Biochemist: The target is the KH domain of the RNA-binding protein KhpB from Streptococcus pneumoniae.

Target sequence: EQVATEVMAYVQTIIDDMDVEATLSNDYNRRSINLQIDTNEPGRIIGYHGKVLKALQLLAQNYLYNRYSRTFYVTINV

Starting antibody Fv, numbered sequentially along its heavy (H:) and light (L:) chains: VH: QVQLKESGPGLVAPSQSLSITCTVSGFPLANYAINWVRQPPGKGLEWLGMIILEDFTAYNSALKSRLSISKDNSKSQVFLKMNSLHTDDTARYYCARFVVFGMDYWGQGTTLTVSS VL: DIQMTQSPASLSASVGETVTITCRASGNIKNRLAWYQQKQGKSPQLLVYYADTLADGVPSRFSGSGSGTQYSLKINSLQPEDFGSYYCQHGSIFSQTFGGGTKLEIK

A model of the two together, with the target as the first chain:
């Protein structure tokens, strides 16, 4: 739970830097974390051919890997 | 262990192009963002650009027209190309791994001298 | 673009003293700030990330603090190995910006 909340806050920080209004929510099962991004501007979060979303996914996964000794997985949905 | 190593030409004439290769080991390049940073002699650090995905790059706006960053994940290599070199481009060039808004591992750097 | 103003540009202090280096951002960077130490002839080394989190292996005499637009690196009880240059860095997925640096000389 705390891990899911922390990675969600990290991703929110990145989205705020993009000047996109978005609401994030999470759910989790064991070590799998799902982040849901709700926004009126989904194209800005997804990007051309999904490349922005893929970059967010990479950064969020790296956050988890470097902050926790046990492996957690994150998936980001829009 | 995590390592990054830059290799480049050392000496280049003005108006020519620079190519520097960053070879990484100890981590899968595909899963990490890599930055390029330079430091002119006796001066501070200047960010050049970053590559997160093969098609997701960002560049220092003042240098963007002259820079290109690419990578080959299968070879664990990141490439920096800079065109139209000036003597002011003389510097030590570093690649560094980016994690949690910081650069946790840096290469040794490679020196580029731009001189006729 | 966020501008980072680092101060002081240079600093002399004695072993055992406490020093503080500051960085001011032109806008709220929400703790997206790192600190680096660079010893002469060496690559920079990460000291602090996310404003106040020490990197692995960094002595506890180093600490980062701040929020919004104002951030500081404090070094308690300076040691001979602490001399060198220090840089702050703000980063996002679209750009990174370094401060101008602080050269720390120990007397």
């Amino acid at each position: 739970e705390q891990v899911a909340t922390e990675v969600m806050a990290y991703v929110q920080t990145i989205i705020d830097d993009m000047d996109v209004e978005a609401t994030l929510s999470n759910d989790y099962n064991r070590r799998s974390i799902n982040l849901q991004i709700d926004t009126n501007e989904p194209g800005r979060i997804i990007g051309y051919h999904g490349k922005v979303l893929k970059a967010l996914q990479l950064l969020a996964q790296n956050y988890l890997y470097n902050r926790y000794s046990r492996t957690f997985y994150v998936t980001i949905n829009v | 262990q995590v390592q990054l190593k830059e290799s480049g030409p050392g000496l280049v004439a003005p108006s020519q192009s620079l190519s520097i290769t960053c070879t990484v080991s100890g981590f899968p390049l595909a899963n990490y963002a890599i930055n390029w940073v330079r430091q002119p002699p006796g001066k501070g650090l200047e960010w050049l650009g970053m590559i997160i995905l093969e098609d997701f790059t960002a560049y220092n706006s003042a240098l963007k027209s002259r820079l290109s960053i690419s990578k080959d994940n299968s070879k664990s290599q990141v490439f920096l190309k800079m065109n139209s070199l000036h003597t002011d481009d003389t510097a030590r060039y570093y690649c560094a791994r980016f994690v949690v808004f910081g650069m946790d591992y840096w290469g040794q750097g490679t020196t580029l001298t731009v001189s006729s | 673009d966020i501008q980072m103003t680092q101060s002081p540009a240079s600093l002399s202090a004695s072993v055992g003293e406490t020093v503080t280096i500051t960085c001011r951002a032109s806008g709220n960077i929400k703790n997206r700030l790192a600190w680096y130490q660079q010893k002469q002839g060496k690559s920079p080394q990460l000291l602090v990330y996310y404003a106040d989190t020490l990197a692995d292996g960094v002595p506890s005499r180093f600490s980062g603090s701040g929020s919004g637009t104002q951030y500081s690196l404090k070094i308690n009880s300076l040691q001979p190995e602490d001399f060198g240059s220090y840089y702050c860095q703000h980063g996002s997925i679209f750009s990174q910006t370094f401060g101008g640096g602080t050269k720390l000389e120990i007397k």

Structural biologist: All structures and outcomes here are computed rather than measured, and real binding may differ.

Biochemist: In CDR-H1, H:N31 makes a backbone hydrogen bond with the target's N62. Is the H:N31→Q variant expected to bind less well than the starting design?

Structural biologist: No, comparable binding is expected. The bond persists, presumably because it depends little on side-chain length. The starting sequence remains the working design.

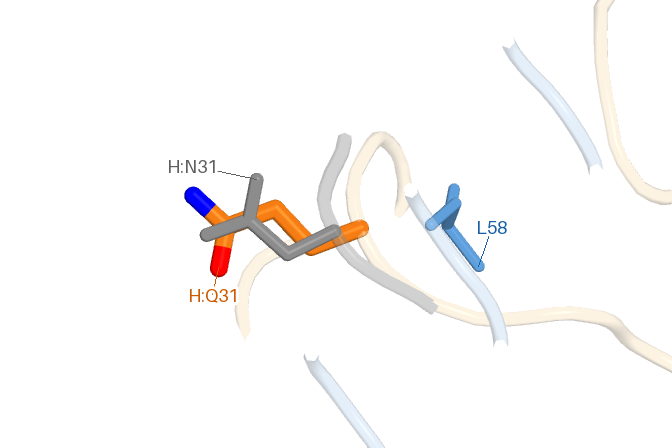
H:N31→Q near the target's L58, with the old side chain gray, the new one orange and target residues blue. These views use one predicted model apiece and draw its polar contacts as dashes; only those that persist from model to model count as bonds in the text.

Biochemist: L:R32 in CDR-L1 lies against T13 and D17, hydrogen-bonding to the former's backbone and forming a salt bridge with the latter. Does L:R32→F represent an improvement?

Structural biologist: No, predicted binding is neither better nor worse, so it is not kept. The ring touches both residues without those polar bonds, and surface contact may compensate.

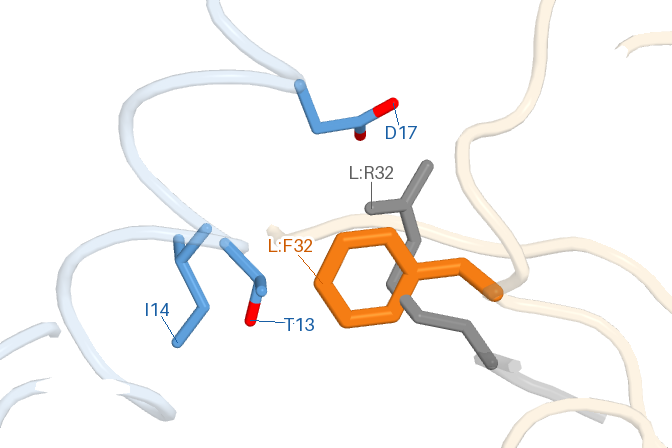
L:R32→F with the target's T13, I14 and D17.

Biochemist: H:D104 in CDR-H3 only grazes N66. Does H:D104→R leave predicted binding intact?

Structural biologist: No, it impairs predicted binding. Arginine finds no lasting partner on the target, and CDR-H2 loses some contact with K51. Reversing the charge may disturb the loops indirectly.

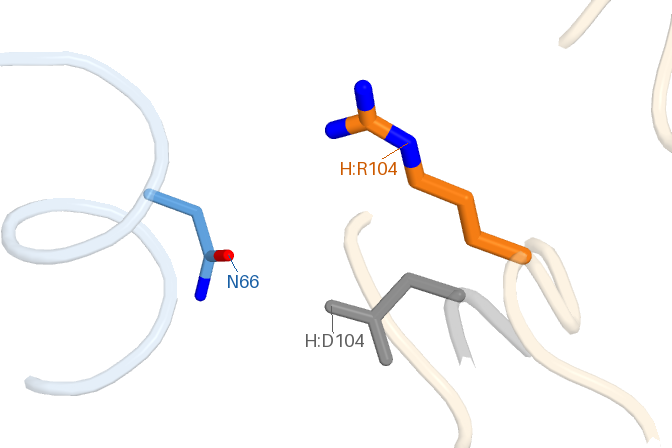
H:D104→R with the target's N66.

Biochemist: H:I52 in CDR-H2 rests on A55 and L58. In the model, does H:I52→F tighten or loosen the complex?

Structural biologist: It loosens the modelled complex. Phenylalanine meets the same residues, while L:I93 loses I14. The larger ring may fit this helix face poorly and shift the antibody.

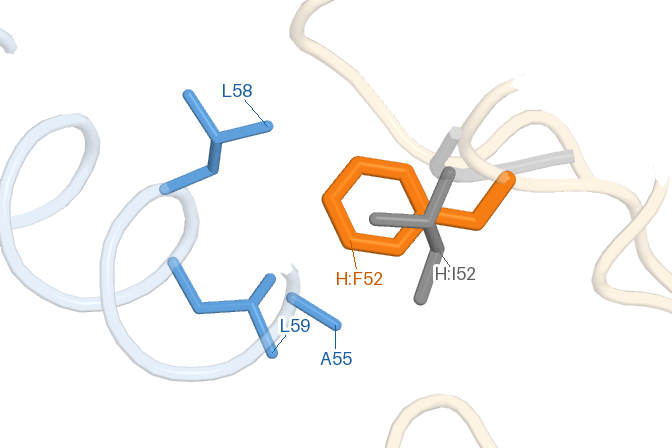
H:I52→F with the target's A55, L58 and L59.

Biochemist: H:Y32 contacts N62, H:D55 contacts K51, H:V100 contacts Y63, and H:D104 skims N66. Is H:Y32→F/H:D55→H/H:V100→G/H:D104→V expected to bind less well than the working design?

Structural biologist: Yes, weaker binding is predicted. H:F32 adds Y65 and H:G100 makes a backbone hydrogen bond with Y10, but H:H55 hardly reaches K51 and H:V104 has no stable contact. H:F101 trades Y10 and I14 for Y63, suggesting that a more flexible CDR-H3 rearranges, though no single replacement can be blamed.

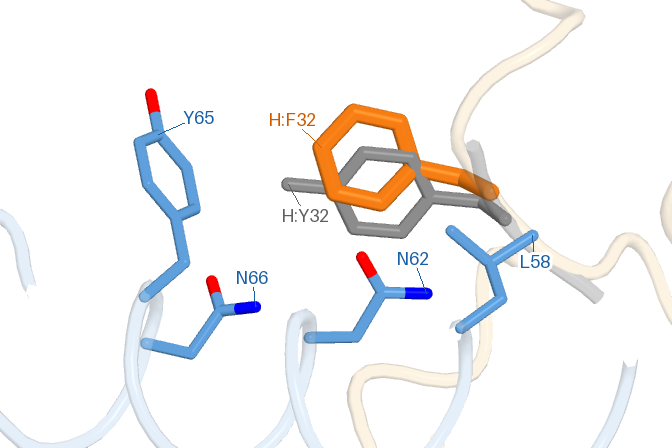
H:Y32→F with the target's L58, N62, Y65 and N66.

Biochemist: Back to L:R32, which bonds to T13 and D17. Is L:R32→Q an improvement?

Structural biologist: Yes, a large predicted improvement, and it becomes the working design. Glutamine touches T13 and hydrogen-bonds to D17, while L:K30 switches its salt bridge from D16 to D17. L:S92 loses its bond to D17, but L:Y49 gains one to N66. Since phenylalanine brought no gain, removing the charge seems insufficient; a compact, neutral hydrogen-bond donor may share D17 better with the lysine.

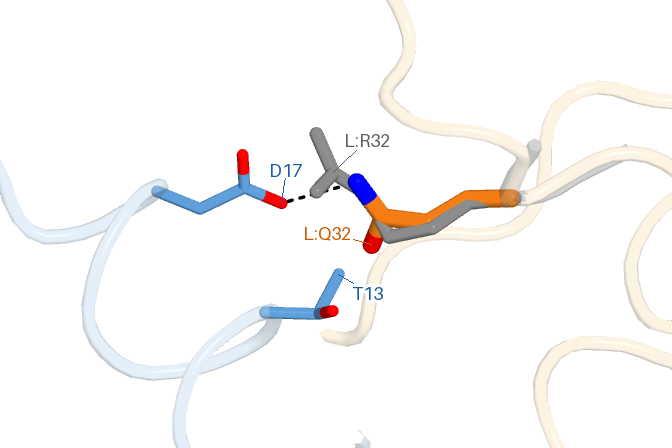
L:R32→Q with the target's T13 and D17.

Biochemist: L:T53 in CDR-L2 brushes R67, and L:I93 in CDR-L3 sits against I14 and L59. Does L:T53→L/L:I93→V leave predicted binding intact?

Structural biologist: Yes, and predicted binding improves, so both join the working design. Leucine settles against R67, plausibly along its aliphatic stem, and the smaller valine retains I14 and L59. L:S92 also regains its bond to D17. Either replacement could be responsible.

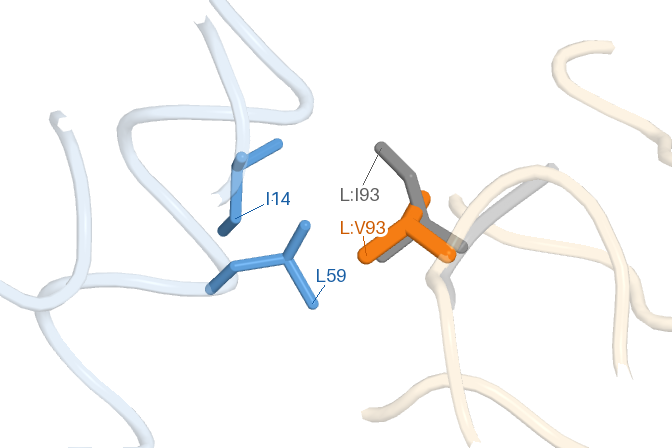
L:I93→V with the target's I14 and L59.

Biochemist: The framework residue L:Y49 now hydrogen-bonds to N66. Does L:Y49→H tighten or loosen the modelled complex?

Structural biologist: Neither, so tyrosine stays. The shorter histidine scarcely reaches N66, but a new hydrogen bond from L:Y50 to T13 may offset that.

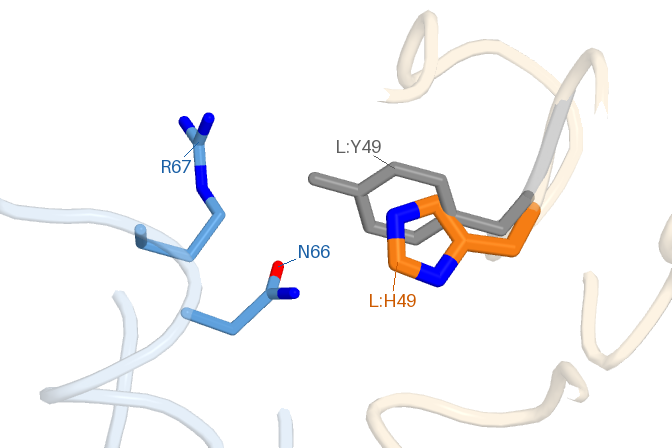
L:Y49→H with the target's N66 and R67.

Biochemist: H:N31 and H:Y32 meet N62, H:V100 now touches Y10, Y63 and N66, and L:L53 lies on R67. Is H:N31→D/H:Y32→L/H:V100→N/L:L53→I expected to bind less well than the working design?

Structural biologist: Yes, weaker binding is expected. H:D31 keeps the backbone bond, but H:L32 and L:I53 make only glancing contact, and the polar H:N100 gives up Y10. L:Y49 also loses its bond to N66. Several small losses probably add up.

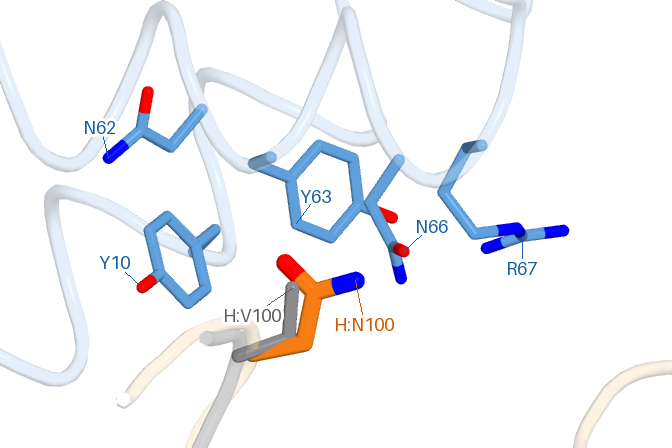
H:V100→N with the target's Y10, N62, Y63, N66 and R67.

Biochemist: H:Y32 touches N62, H:D55 now just skims K51, H:F56 covers V52 and A55, and L:V93 meets I14 and L59. Does H:Y32→R/H:D55→S/H:F56→E/L:V93→I improve predicted binding?

Structural biologist: No, a large regression is predicted. H:R32, H:S55 and L:I93 keep their predecessors' partners, but H:E56 leaves V52 and A55 for K51. Replacing a ring with a charge on that hydrophobic patch is a likely cost, though it is not tested alone.

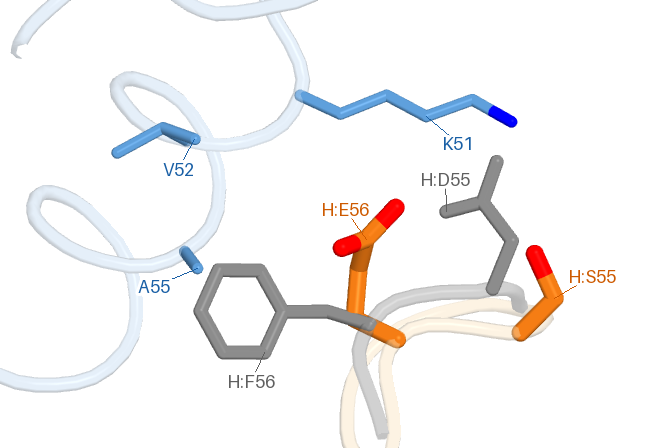
H:F56→E/H:D55→S with the target's K51, V52 and A55.

Biochemist: H:F101 spans Y10, T13 and I14, next to H:V100 on Y10, Y63 and N66. H:Y32 touches N62, and L:Y49 bonds to N66. Does H:Y32→V/H:V100→I/H:F101→V/L:Y49→R leave predicted binding intact?

Structural biologist: No, predicted binding falls sharply. H:V32 and H:V101 hardly reach the target, H:I100 loses Y10, and L:R49 has no consistent partner. Removing these aromatic rings together probably leaves the surface poorly filled.

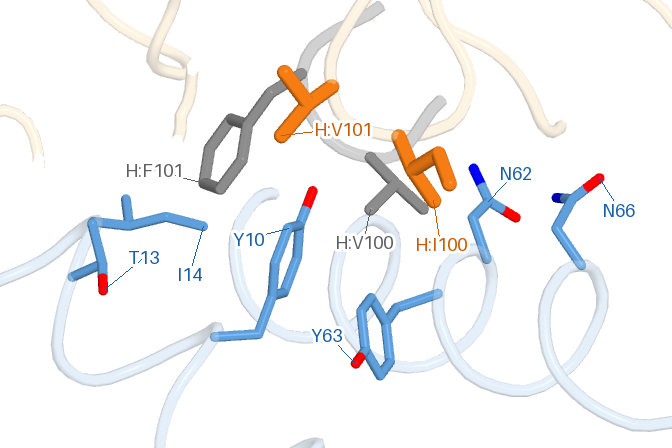
H:V100→I/H:F101→V with the target's Y10, T13, I14, N62, Y63 and N66.

Biochemist: L:K30 touches D16 and pairs with D17, while L:Q32 touches T13 and bonds to D17. In the model, does L:K30→N/L:Q32→R tighten or loosen the complex?

Structural biologist: It greatly loosens the modelled complex. Arginine takes over the salt bridge, but asparagine only brushes T13, and L:Y50 loses Y10 and Y63. This fits the earlier preference for glutamine, although losing lysine may also matter. A salt bridge to D17 appears insufficient by itself.

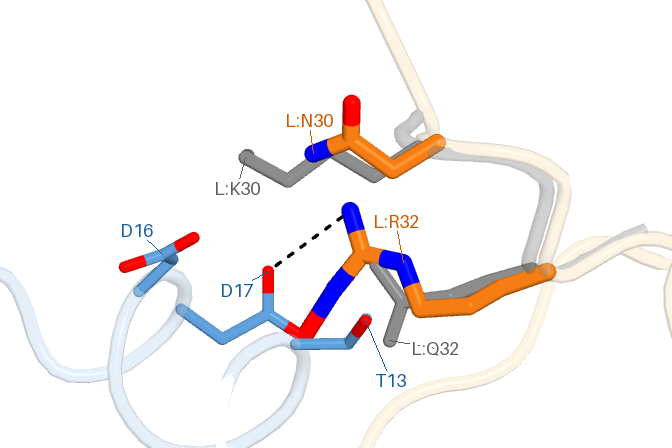
L:Q32→R/L:K30→N with the target's T13, D16 and D17.

Biochemist: H:N31 has its backbone bond with N62, and L:S92 bonds to D17; H:A58 and L:N31 make no regular target contact. Is H:N31→Q/H:A58→L/L:N31→D/L:S92→G expected to bind less well than the working design?

Structural biologist: No, better binding is expected, and this becomes the working design. H:Q31 keeps N62 and adds a hydrogen bond to R70, in a target loop. The other new residues have no sustained target contact, so any effect of theirs is probably indirect. H:N31→Q alone made no difference earlier, so it cannot simply take the credit.

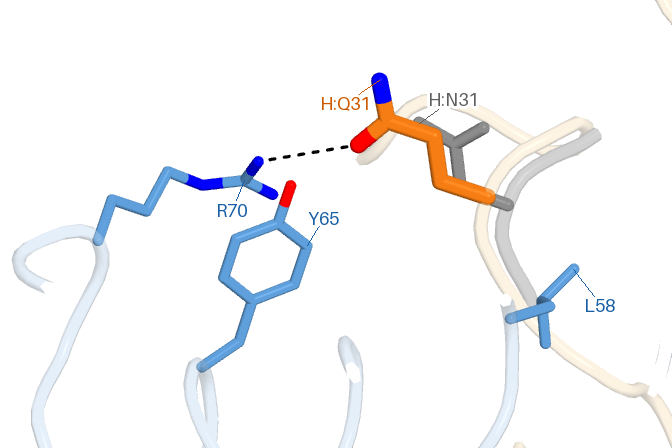
H:N31→Q with the target's L58, Y65 and R70.

Biochemist: H:V100 sits among Y10, Y63 and N66. Does H:V100→W represent an improvement?

Structural biologist: No, a regression is predicted. Tryptophan keeps Y63 and N66 and hydrogen-bonds to the Y63 backbone, but loses Y10. Other bonds form nearby, while H:Q31 releases R70 and L:Y49 moves from N66 to R67. The bulk seems to force a less favorable arrangement.

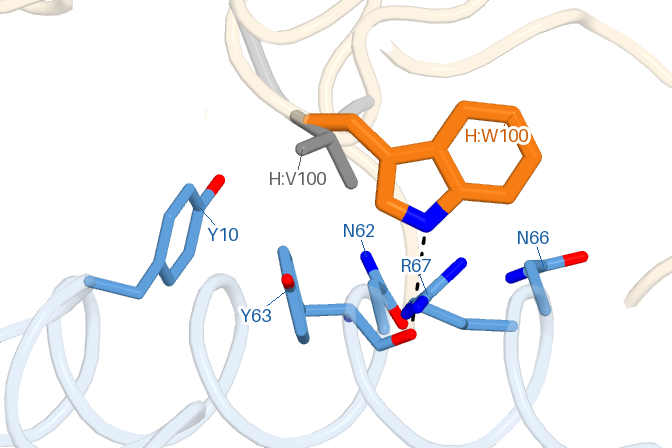
H:V100→W with the target's Y10, N62, Y63, N66 and R67.

Biochemist: H:F101 lies across Y10, T13 and I14. Does H:F101→R leave predicted binding intact?

Structural biologist: No, it severely impairs predicted binding. The model cannot place the complex reliably, so the new contacts are uncertain. A charge probably suits this largely hydrophobic patch poorly.

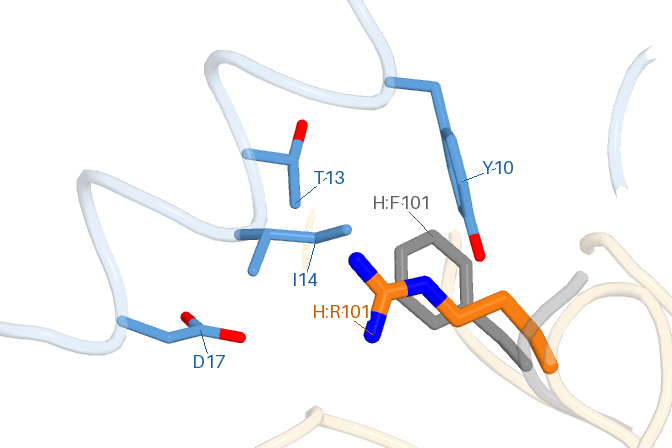
H:F101→R with the target's Y10, T13, I14 and D17.

Biochemist: Which design comes out best overall?

Structural biologist: The working design, carrying H:N31→Q/H:A58→L/L:N31→D/L:R32→Q/L:T53→L/L:S92→G/L:I93→V. It is predicted to bind far better than the start, with a confidently modelled interface.

Final sequence: VH: QVQLKESGPGLVAPSQSLSITCTVSGFPLAQYAINWVRQPPGKGLEWLGMIILEDFTLYNSALKSRLSISKDNSKSQVFLKMNSLHTDDTARYYCARFVVFGMDYWGQGTTLTVSS VL: DIQMTQSPASLSASVGETVTITCRASGNIKDQLAWYQQKQGKSPQLLVYYADLLADGVPSRFSGSGSGTQYSLKINSLQPEDFGSYYCQHGGVFSQTFGGGTKLEIK

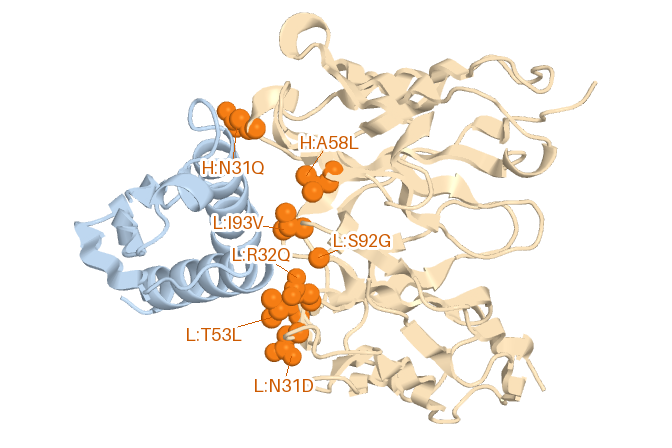
The final complex, with the target pale blue, the binder pale orange and side chains that differ from the start as orange spheres.

Biochemist: What does this target want from a binder?

Structural biologist: The predictions favor closely fitted hydrophobic side chains on its helices. That means an aromatic H:F101 over Y10, T13 and I14, a small H:V100 by Y10 and Y63, and an aliphatic H:I52 on A55 and L58. H:F56 on V52 and A55, L:V93 on I14 and L59, and L:L53 on R67 fit that picture, though their evidence comes from combined replacements.

At D17, the predictions favor neutral L:Q32, the clearest single gain, alongside positively charged L:K30. At the polar edge, H:Q31 and H:Y32 meet N62 and R70, while L:Y49 bonds to N66 but tolerates histidine.

They argue against extra bulk at H:I52 or H:V100, arginine in place of L:Q32, H:F101 or H:D104, and probably a charge at H:F56. A new hydrogen bond or salt bridge seems a poor trade if it displaces the surrounding contacts.